# Designing a minibinder against a CopG ribbon-helix-helix protein

The binder covers an exposed strand and its neighboring loops on the target, a ribbon-helix-helix protein CopG domain-containing protein. The strand offers backbone hydrogen bonds, a glutamate and a tryptophan, while the loops present a phenylalanine and a proline among polar residues. All structures and binding outcomes here are predictions, with no measured affinities behind them.

Target sequence: MKKIIDNRRYDTDTAKEIGCDGYSNRSDFGFWQETLYQKRTGEFFLHGEGGPSSKYAKTVGQNEWTGGEKIIPLSFENARDWAEKHLEADEYEAVFGPVEEDDSKRLISLSLSNMAVETLKRLAAESGKSQSEIVTEMILK

Starting binder, 66 residues: MRLRLLARVKPDSYRLARAGRVFTLAYLGVADNGDYYLFLTDENGKKYVRQLTPDEFREIIELDVL

Modelled complex:
């Protein structure tokens, strides 16, 4: 399936298939399936399809439905949430990286502007928190 | 061997663009208000759901056993 949505191209033939989940089989009028794709640009989208009793049904007249399909662009966060709900752990981690289960901290090095550094020092002094705690809270907010 | 139920749009019906077509009726549902929900498969395997009032059903649909 190929679609232009908000001036962006979505193409299930060229995008990388990440994984799929769904309901029932194609002999069921209520069948549906969603497949998560990633474009070469890194953007995510769903391809959904299903029968006339599914959430992907389309109207073909008054009081009549048939099967349909749809492209749904996803933000990174929505793609991650979908993958968490619908995919196996290995499929999820292949795209979004290993899940960090502990509260352990990692050391990183950043180059910040002088103004940002002085602001961070002031916020730490005012709160009694470490600079690392301030940064962590700002990012996870 | 299983019998097939067929739903035919009556030839003289002008209410449906599908007059004279035959569908396999996979399932017939009846809602609480008496409306019919026909679960239909055409000759190419394409699936449809059609809602009809009792009056529309009598006027438009002919059921056959194959």
């Amino acid at each position: 399936m190929k679609k232009i949505i908000d001036n962006r191209r979505y193409d299930t033939d060229t995008a990388k298939e990440i994984g799929c989940d769904g309901y029932s089989n194609r002999s069921d009028f209520g069948f549906w399936q969603e497949t998560l794709y990633q474009k070469r640009t890194g953007e995510f989208f769903l391809h959904g399809e299903g029968g006339p009793s599914s959430k992907y049904a389309k109207t073909v007249g008054q009081n009549e439905w048939t099967g349909g399909e749809k492209i749904i662009p996803l933000s990174f966060e929505n793609a991650r949430d979908w993958a968490e709900k619908h995919l196996e752990a290995d499929e999820y981690e292949a795209v979004f990286g290993p899940v960090e289960e502990d509260d352990s901290k990692r050391l990183i090095s950043l180059s910040l502007s002088n103004m940002a550094v002085e602001t961070l020092k002031r916020l730490a002094a005012e709160s009694g928190k470490s600079q690392s705690e301030i940064v962590t809270e700002m990012i996870l907010k | 061997m299983r019998l097939r139920l067929l739903a035919r749009v009556k030839p003289d019906s002008y209410r449906l663009a599908r007059a004279g077509r035959v569908f396999t009726l996979a399932y017939l549902g009846v809602a609480d208000n008496g409306d019919y929900y026909l679960f239909l498969t055409d000759e190419n395997g394409k699936k449809y759901v059609r809602q009809l009032t009792p009056d529309e059903f009598r006027e438009i649909i002919e059921l056959d056993v194959l």

The binder's fourth strand pairs with target residues Asn63 to Thr66. Each round makes one or more swaps in the parent, the best design so far.

## The fourth strand and its neighbors

Round 1 combines p.Arg18His and p.Lys47Arg. Binder loop residue Arg18 forms a salt bridge with target Glu64, and fourth-strand Lys47 lies against target Ser27, Phe29 and Pro52. Predicted binding is essentially unchanged, so the parent stays. His18 loses the bridge while Arg47 adds a hydrogen bond to the target's Ser27 backbone; the effects may be small or may cancel.

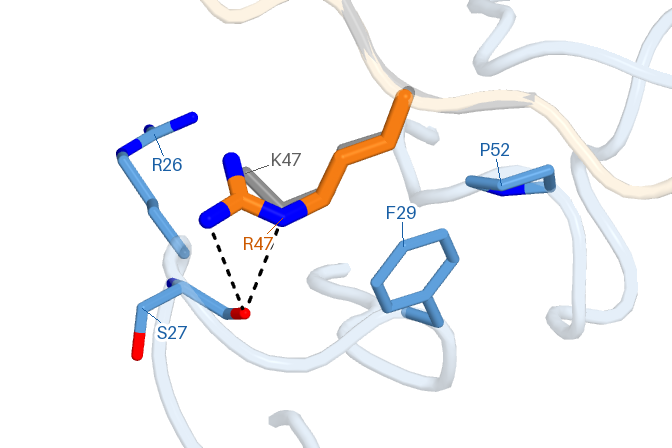
The p.Lys47Arg swap beside target Arg26, Ser27, Phe29 and Pro52, with the old side chain gray, the new one orange and target residues blue. Here and below, any dashes link polar atoms that lie close in one sampled model; the discussion ignores those that don't recur across predictions.

Round 2 makes p.Gln51Arg, where the binder's glutamine hydrogen-bonds to target Asn63 and touches target Trp65. Predicted binding is far stronger, and this design becomes the parent. Arg51 keeps the same contacts, so they do not explain the gain. Elsewhere, binder Arg21 replaces Arg18 as the partner of target Glu64 and some nonpolar contacts disappear, suggesting that the binder settles differently.

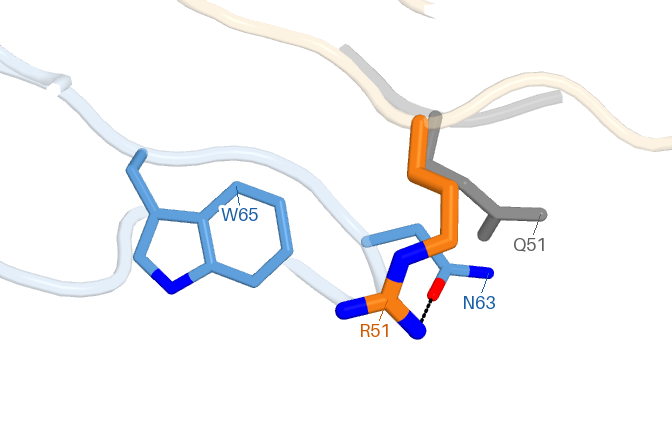
The p.Gln51Arg swap with target Asn63 and Trp65.

In round 3, p.Lys47Gln replaces the lysine resting on target Ser27, Phe29 and Pro52. The swap is computed to be neutral and is not kept. Gln47 hydrogen-bonds to the target backbone at Arg26 and Ser27 and retains the Phe29 and Pro52 contacts, while binder Arg50 leaves target Glu64. A positive charge at 47 appears dispensable.

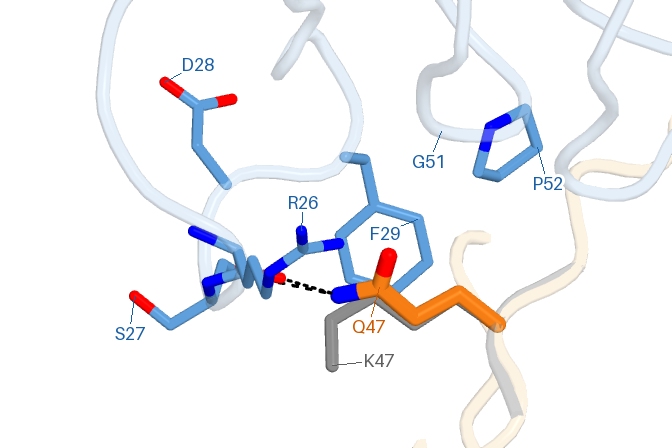
The p.Lys47Gln swap among target Arg26, Ser27, Phe29 and Pro52.

Round 4 tries p.Phe39Glu in the third strand, where the binder's ring meets target Phe29. This is predicted to weaken binding greatly. The complex cannot be modelled reliably, leaving the new contacts unknown. A carboxylate is probably a poor substitute beside an aromatic ring, where it sheds water without finding a charged partner.

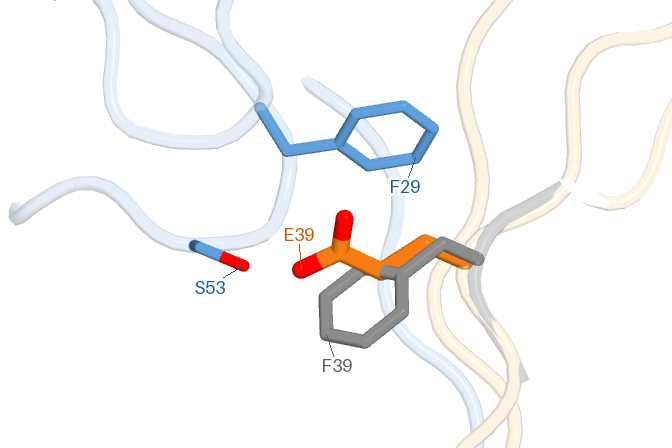
The p.Phe39Glu swap with target Phe29 and Ser53.

Round 5 pairs p.Lys47Met, at the contact with target Ser27, Phe29 and Pro52, with p.Arg51Gln, beside target Asn63 and Trp65. Predicted binding holds level, and the parent stays. Met47 touches target Asp28, Phe29 and Pro52; Gln51 keeps only the backbone bond to Asn63 and the Trp65 contact. Since undoing round 2 should be costly, methionine may compensate through nonpolar packing, though it is not tested alone.

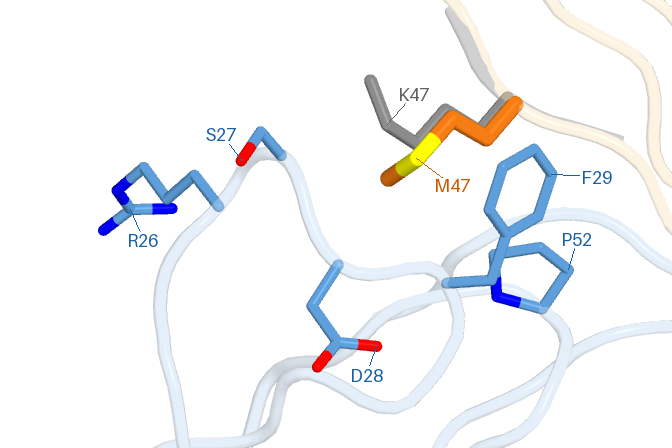
The p.Lys47Met swap near target Asp28, Phe29 and Pro52.

Round 6 introduces p.Arg18Gln at a loop position that now has no stable target partner. The swap is computed to be unfavorable. Gln18 has no partner either, but binder Arg21 loses its bridge to target Glu64, despite added packing on target Phe29 and Trp65. The effect is probably indirect, through the loop's position.

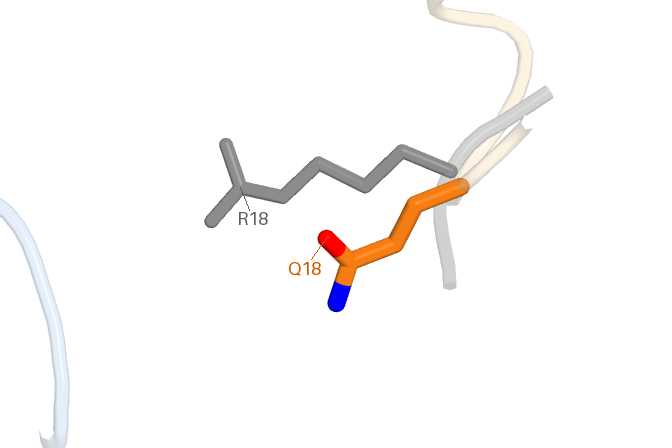
The p.Arg18Gln swap, with the old binder laid onto the new pose and no target residue close enough to draw.

Round 7 combines p.Lys47Ile and p.Arg51Asn, replacing the lysine on the target's loops and the arginine on target Asn63 and Trp65. Predicted binding is far weaker, and no dependable binding geometry emerges. The shorter side chains may fail to reach their partners, but neither swap can be blamed separately.

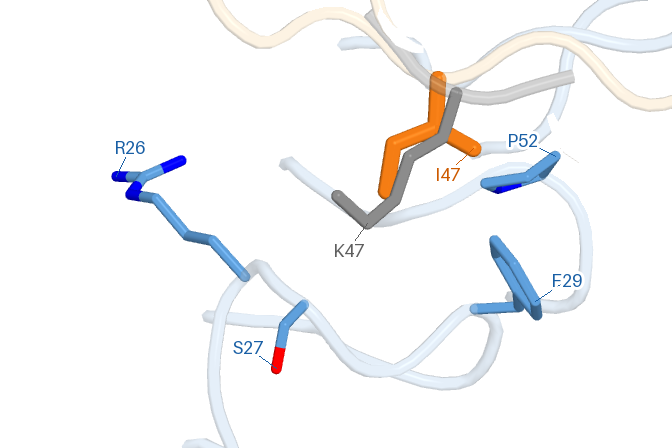
The p.Lys47Ile swap beside target Arg26, Ser27, Phe29 and Pro52.

## The sheet facing target Phe29 and Pro52

Round 8 makes p.Leu40Ile at a third-strand residue that only grazes target Phe29. It is predicted to diminish binding. Ile40 makes the same marginal contact, so the interface offers no explanation; branching nearer the backbone may disturb the binder's own packing.

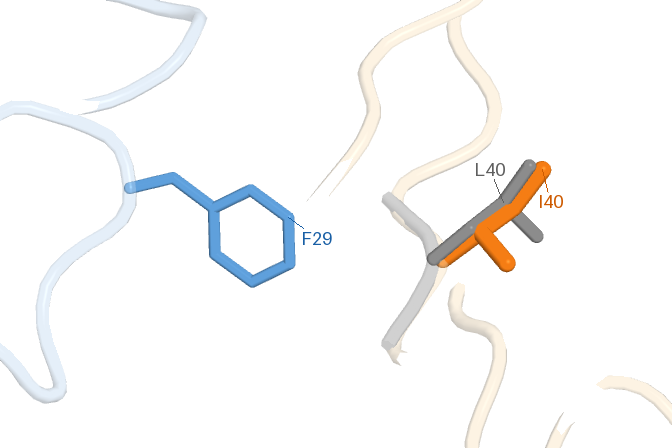
The p.Leu40Ile swap with target Phe29.

Round 9 joins p.Lys46Glu to p.Lys47Gln. Binder Lys46 leans on target Thr66, and Lys47 on the target's loops. Predicted binding scarcely moves, and neither swap is kept. Glu46 makes no lasting contact, while the other changes repeat round 3. The side-chain contact from position 46 thus seems to contribute little.

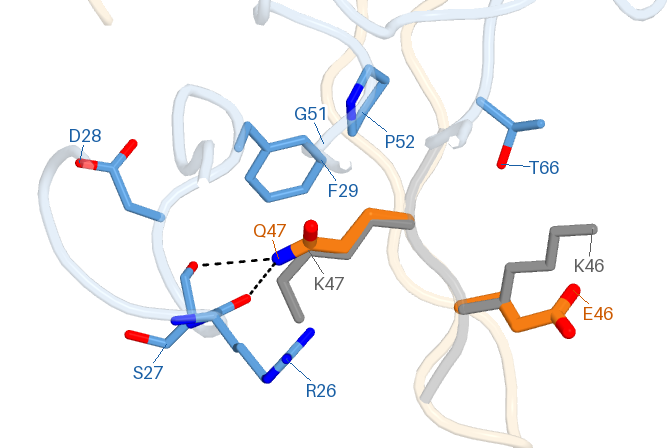
The p.Lys46Glu and p.Lys47Gln swaps with target Arg26, Ser27, Phe29, Pro52 and Thr66.

Round 10 joins p.Val49Leu to p.Lys47Gln. Both old residues touch target Pro52, and the valine also pairs its backbone with target Trp65. The combination is predicted to strengthen binding and becomes the parent, retaining Arg51. Gln47 again bonds to the target's loop backbone, while Leu49 keeps the valine's contacts and reaches target Ser53. Because p.Lys47Gln alone is neutral, leucine's longer reach probably supplies the gain, perhaps with help from the glutamine.

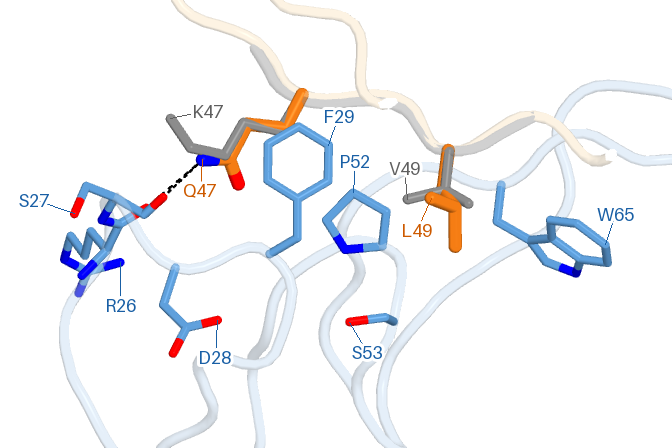
The p.Lys47Gln and p.Val49Leu swaps with target Ser27, Phe29, Pro52, Ser53 and Trp65.

## The supporting loop and helix

In round 11, p.Pro11Ala changes a binder loop residue with no persistent target contact. The swap is computed to be highly unfavorable. Ala11 also stays off the target, yet binder Arg21 loses target Glu64 and binder Tyr48 loses a contact with target Val60. Proline's rigidity may help hold the binding face in shape.

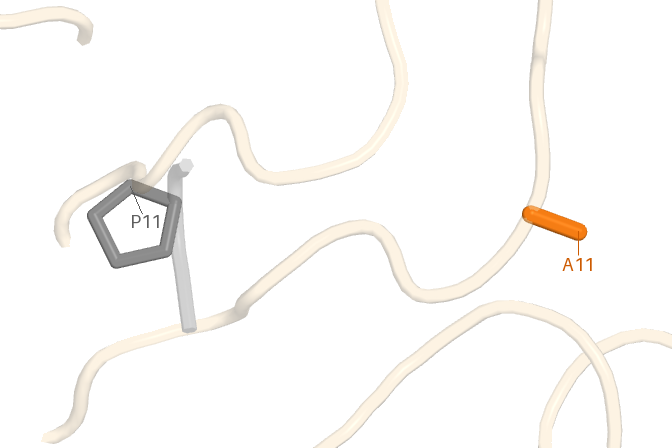
The p.Pro11Ala swap, with the old binder overlaid on the new pose and no target residue near enough to show.

Round 12 places p.Leu63Lys in the binder's helix, where the leucine has no regular target partner. Predicted binding is weaker. Lys63 gains no partner, and target Glu64 switches from binder Arg21 back to Arg18. A charge here may loosen the helix's packing within the binder.

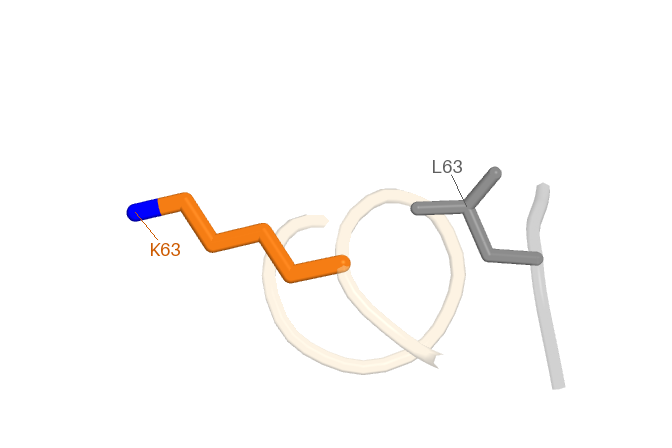
The p.Leu63Lys swap, with the old binder superposed on the new pose and no target residue within drawing range.

## The rim around target Trp65 and Thr66

Round 13 combines p.Tyr27Glu, at a second-strand residue without stable target contact, and p.Lys46Arg, at the lysine touching target Thr66. Together they are predicted to diminish binding sharply. Binder Glu27 finds no partner and Arg46 only brushes Thr66. Packing on target Trp65 increases, but the binder's Arg21 bridge disappears. Losing the tyrosine may destabilize the sheet, although this round cannot separate the swaps.

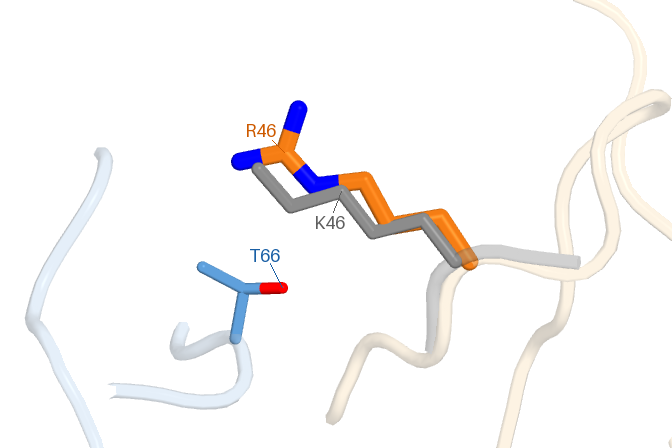
The p.Lys46Arg swap beside target Thr66.

Round 14 makes p.Leu40Phe and p.Tyr48Phe. Binder Leu40 skims target Phe29, and Tyr48 rests on target Val60 and Thr66. Predicted binding is much weaker. Phe40 remains marginal, Phe48 trades target Thr66 for Glu64, and binder Arg18 again takes over the salt bridge from Arg21. Extra bulk at 40, the missing hydroxyl at 48, or both could be responsible.

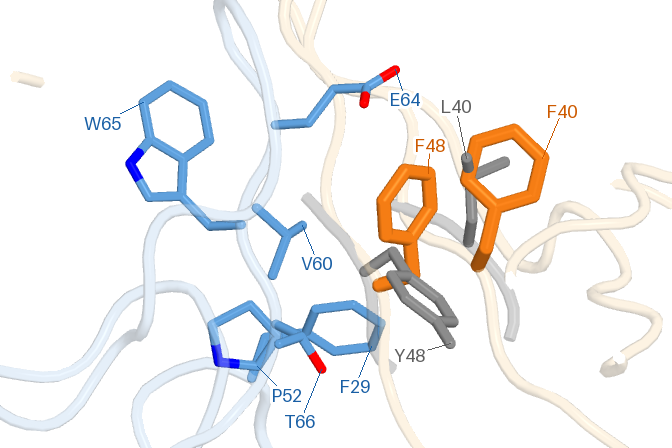
The p.Leu40Phe and p.Tyr48Phe swaps with target Phe29, Val60, Glu64 and Thr66.

Round 15 tests p.Lys46Arg alone, at the contact with target Thr66. The result is computed to be neutral, and the parent stays. Arg46 holds no steady contact, again suggesting a tolerant position and pointing to p.Tyr27Glu as the likely liability in round 13.

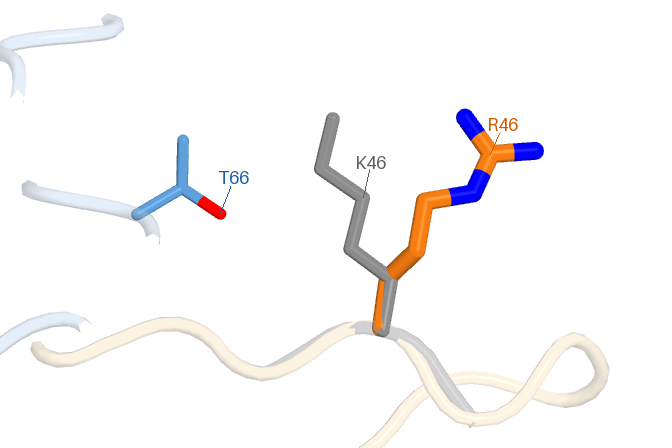
The p.Lys46Arg swap with target Thr66.

Round 16 uses p.Tyr37Phe to remove the hydroxyl from a third-strand ring at the fringe of target Trp65. Predicted binding is about the same, so the swap is not adopted. Phe37 makes equally light contact, and the hydroxyl seems unnecessary.

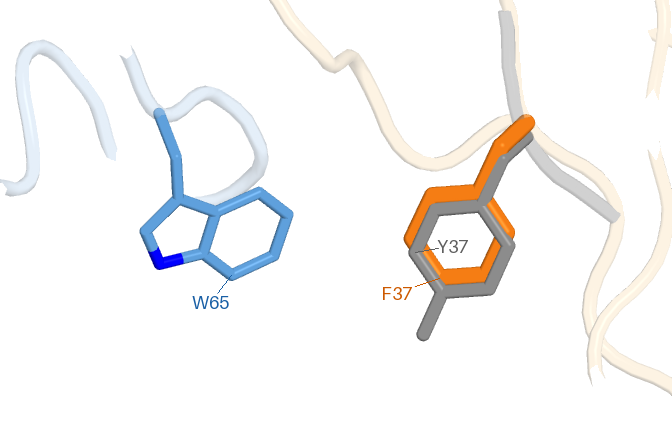
The p.Tyr37Phe swap with target Trp65.

Round 17 couples p.Lys46Arg, beside target Thr66, with p.Asp64Ser, at a binder helix residue lacking a stable target partner. The pair is predicted to weaken binding. Arg46 grazes Thr66, and binder Ser64 remains unengaged. Given round 15, the serine is the likelier cause, perhaps through helix stability, since the contacts do not explain the loss.

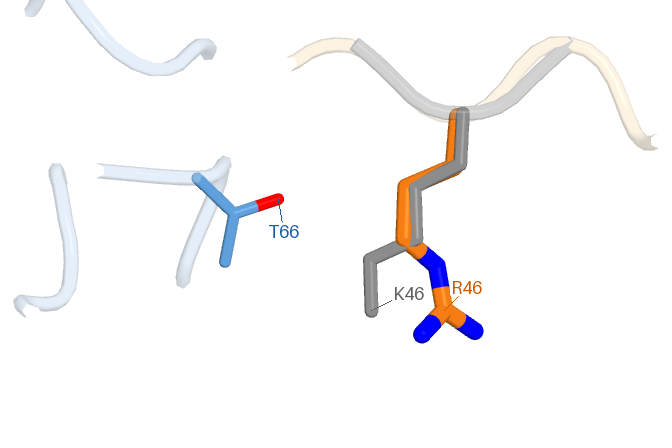
The p.Lys46Arg swap next to target Thr66.

## The whole interface

The best design comes from round 10 and carries p.Lys47Gln, p.Val49Leu and p.Gln51Arg. Its predicted binding is far stronger than the starting design's, and its interface is modelled with confidence.

Final binder: MRLRLLARVKPDSYRLARAGRVFTLAYLGVADNGDYYLFLTDENGKQYLRRLTPDEFREIIELDVL

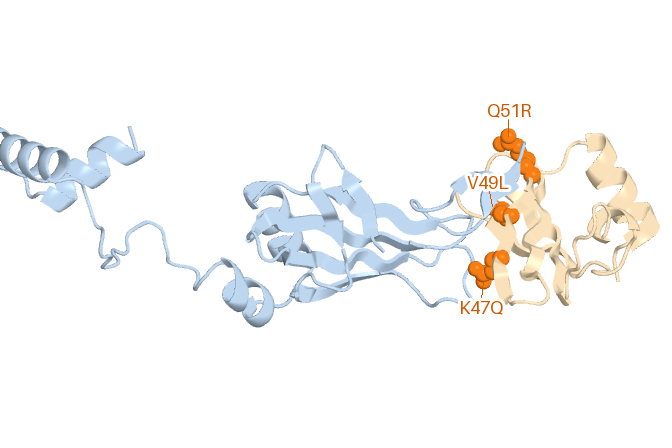
The final complex, with the target pale blue, the binder pale orange and side chains that differ from the start as orange spheres.

The predictions favor a binder strand whose positions 47, 49 and 51 make backbone hydrogen bonds with target Thr66, Trp65 and Asn63. They prefer leucine at 49, reaching target Pro52 and Ser53, and arginine at 51, against target Asn63 and Trp65. Binder position 47 accepts long, flexible side chains, and 46 tolerates either charge. The favored design also keeps aromatic Phe39 on target Phe29, Tyr48 on target Val60 and Thr66, and Arg21 bridged to target Glu64. Loss of that bridge consistently accompanies weaker predicted binding, even when packing grows elsewhere, though Arg21 itself is never swapped.

In the binder, the predictions argue against glutamate at 39, shortening 47 and 51 together, and replacing Pro11, Arg18, Leu40 or Leu63. The same caution probably applies to its Tyr27 and Asp64: a residue with little target contact may still support the interface.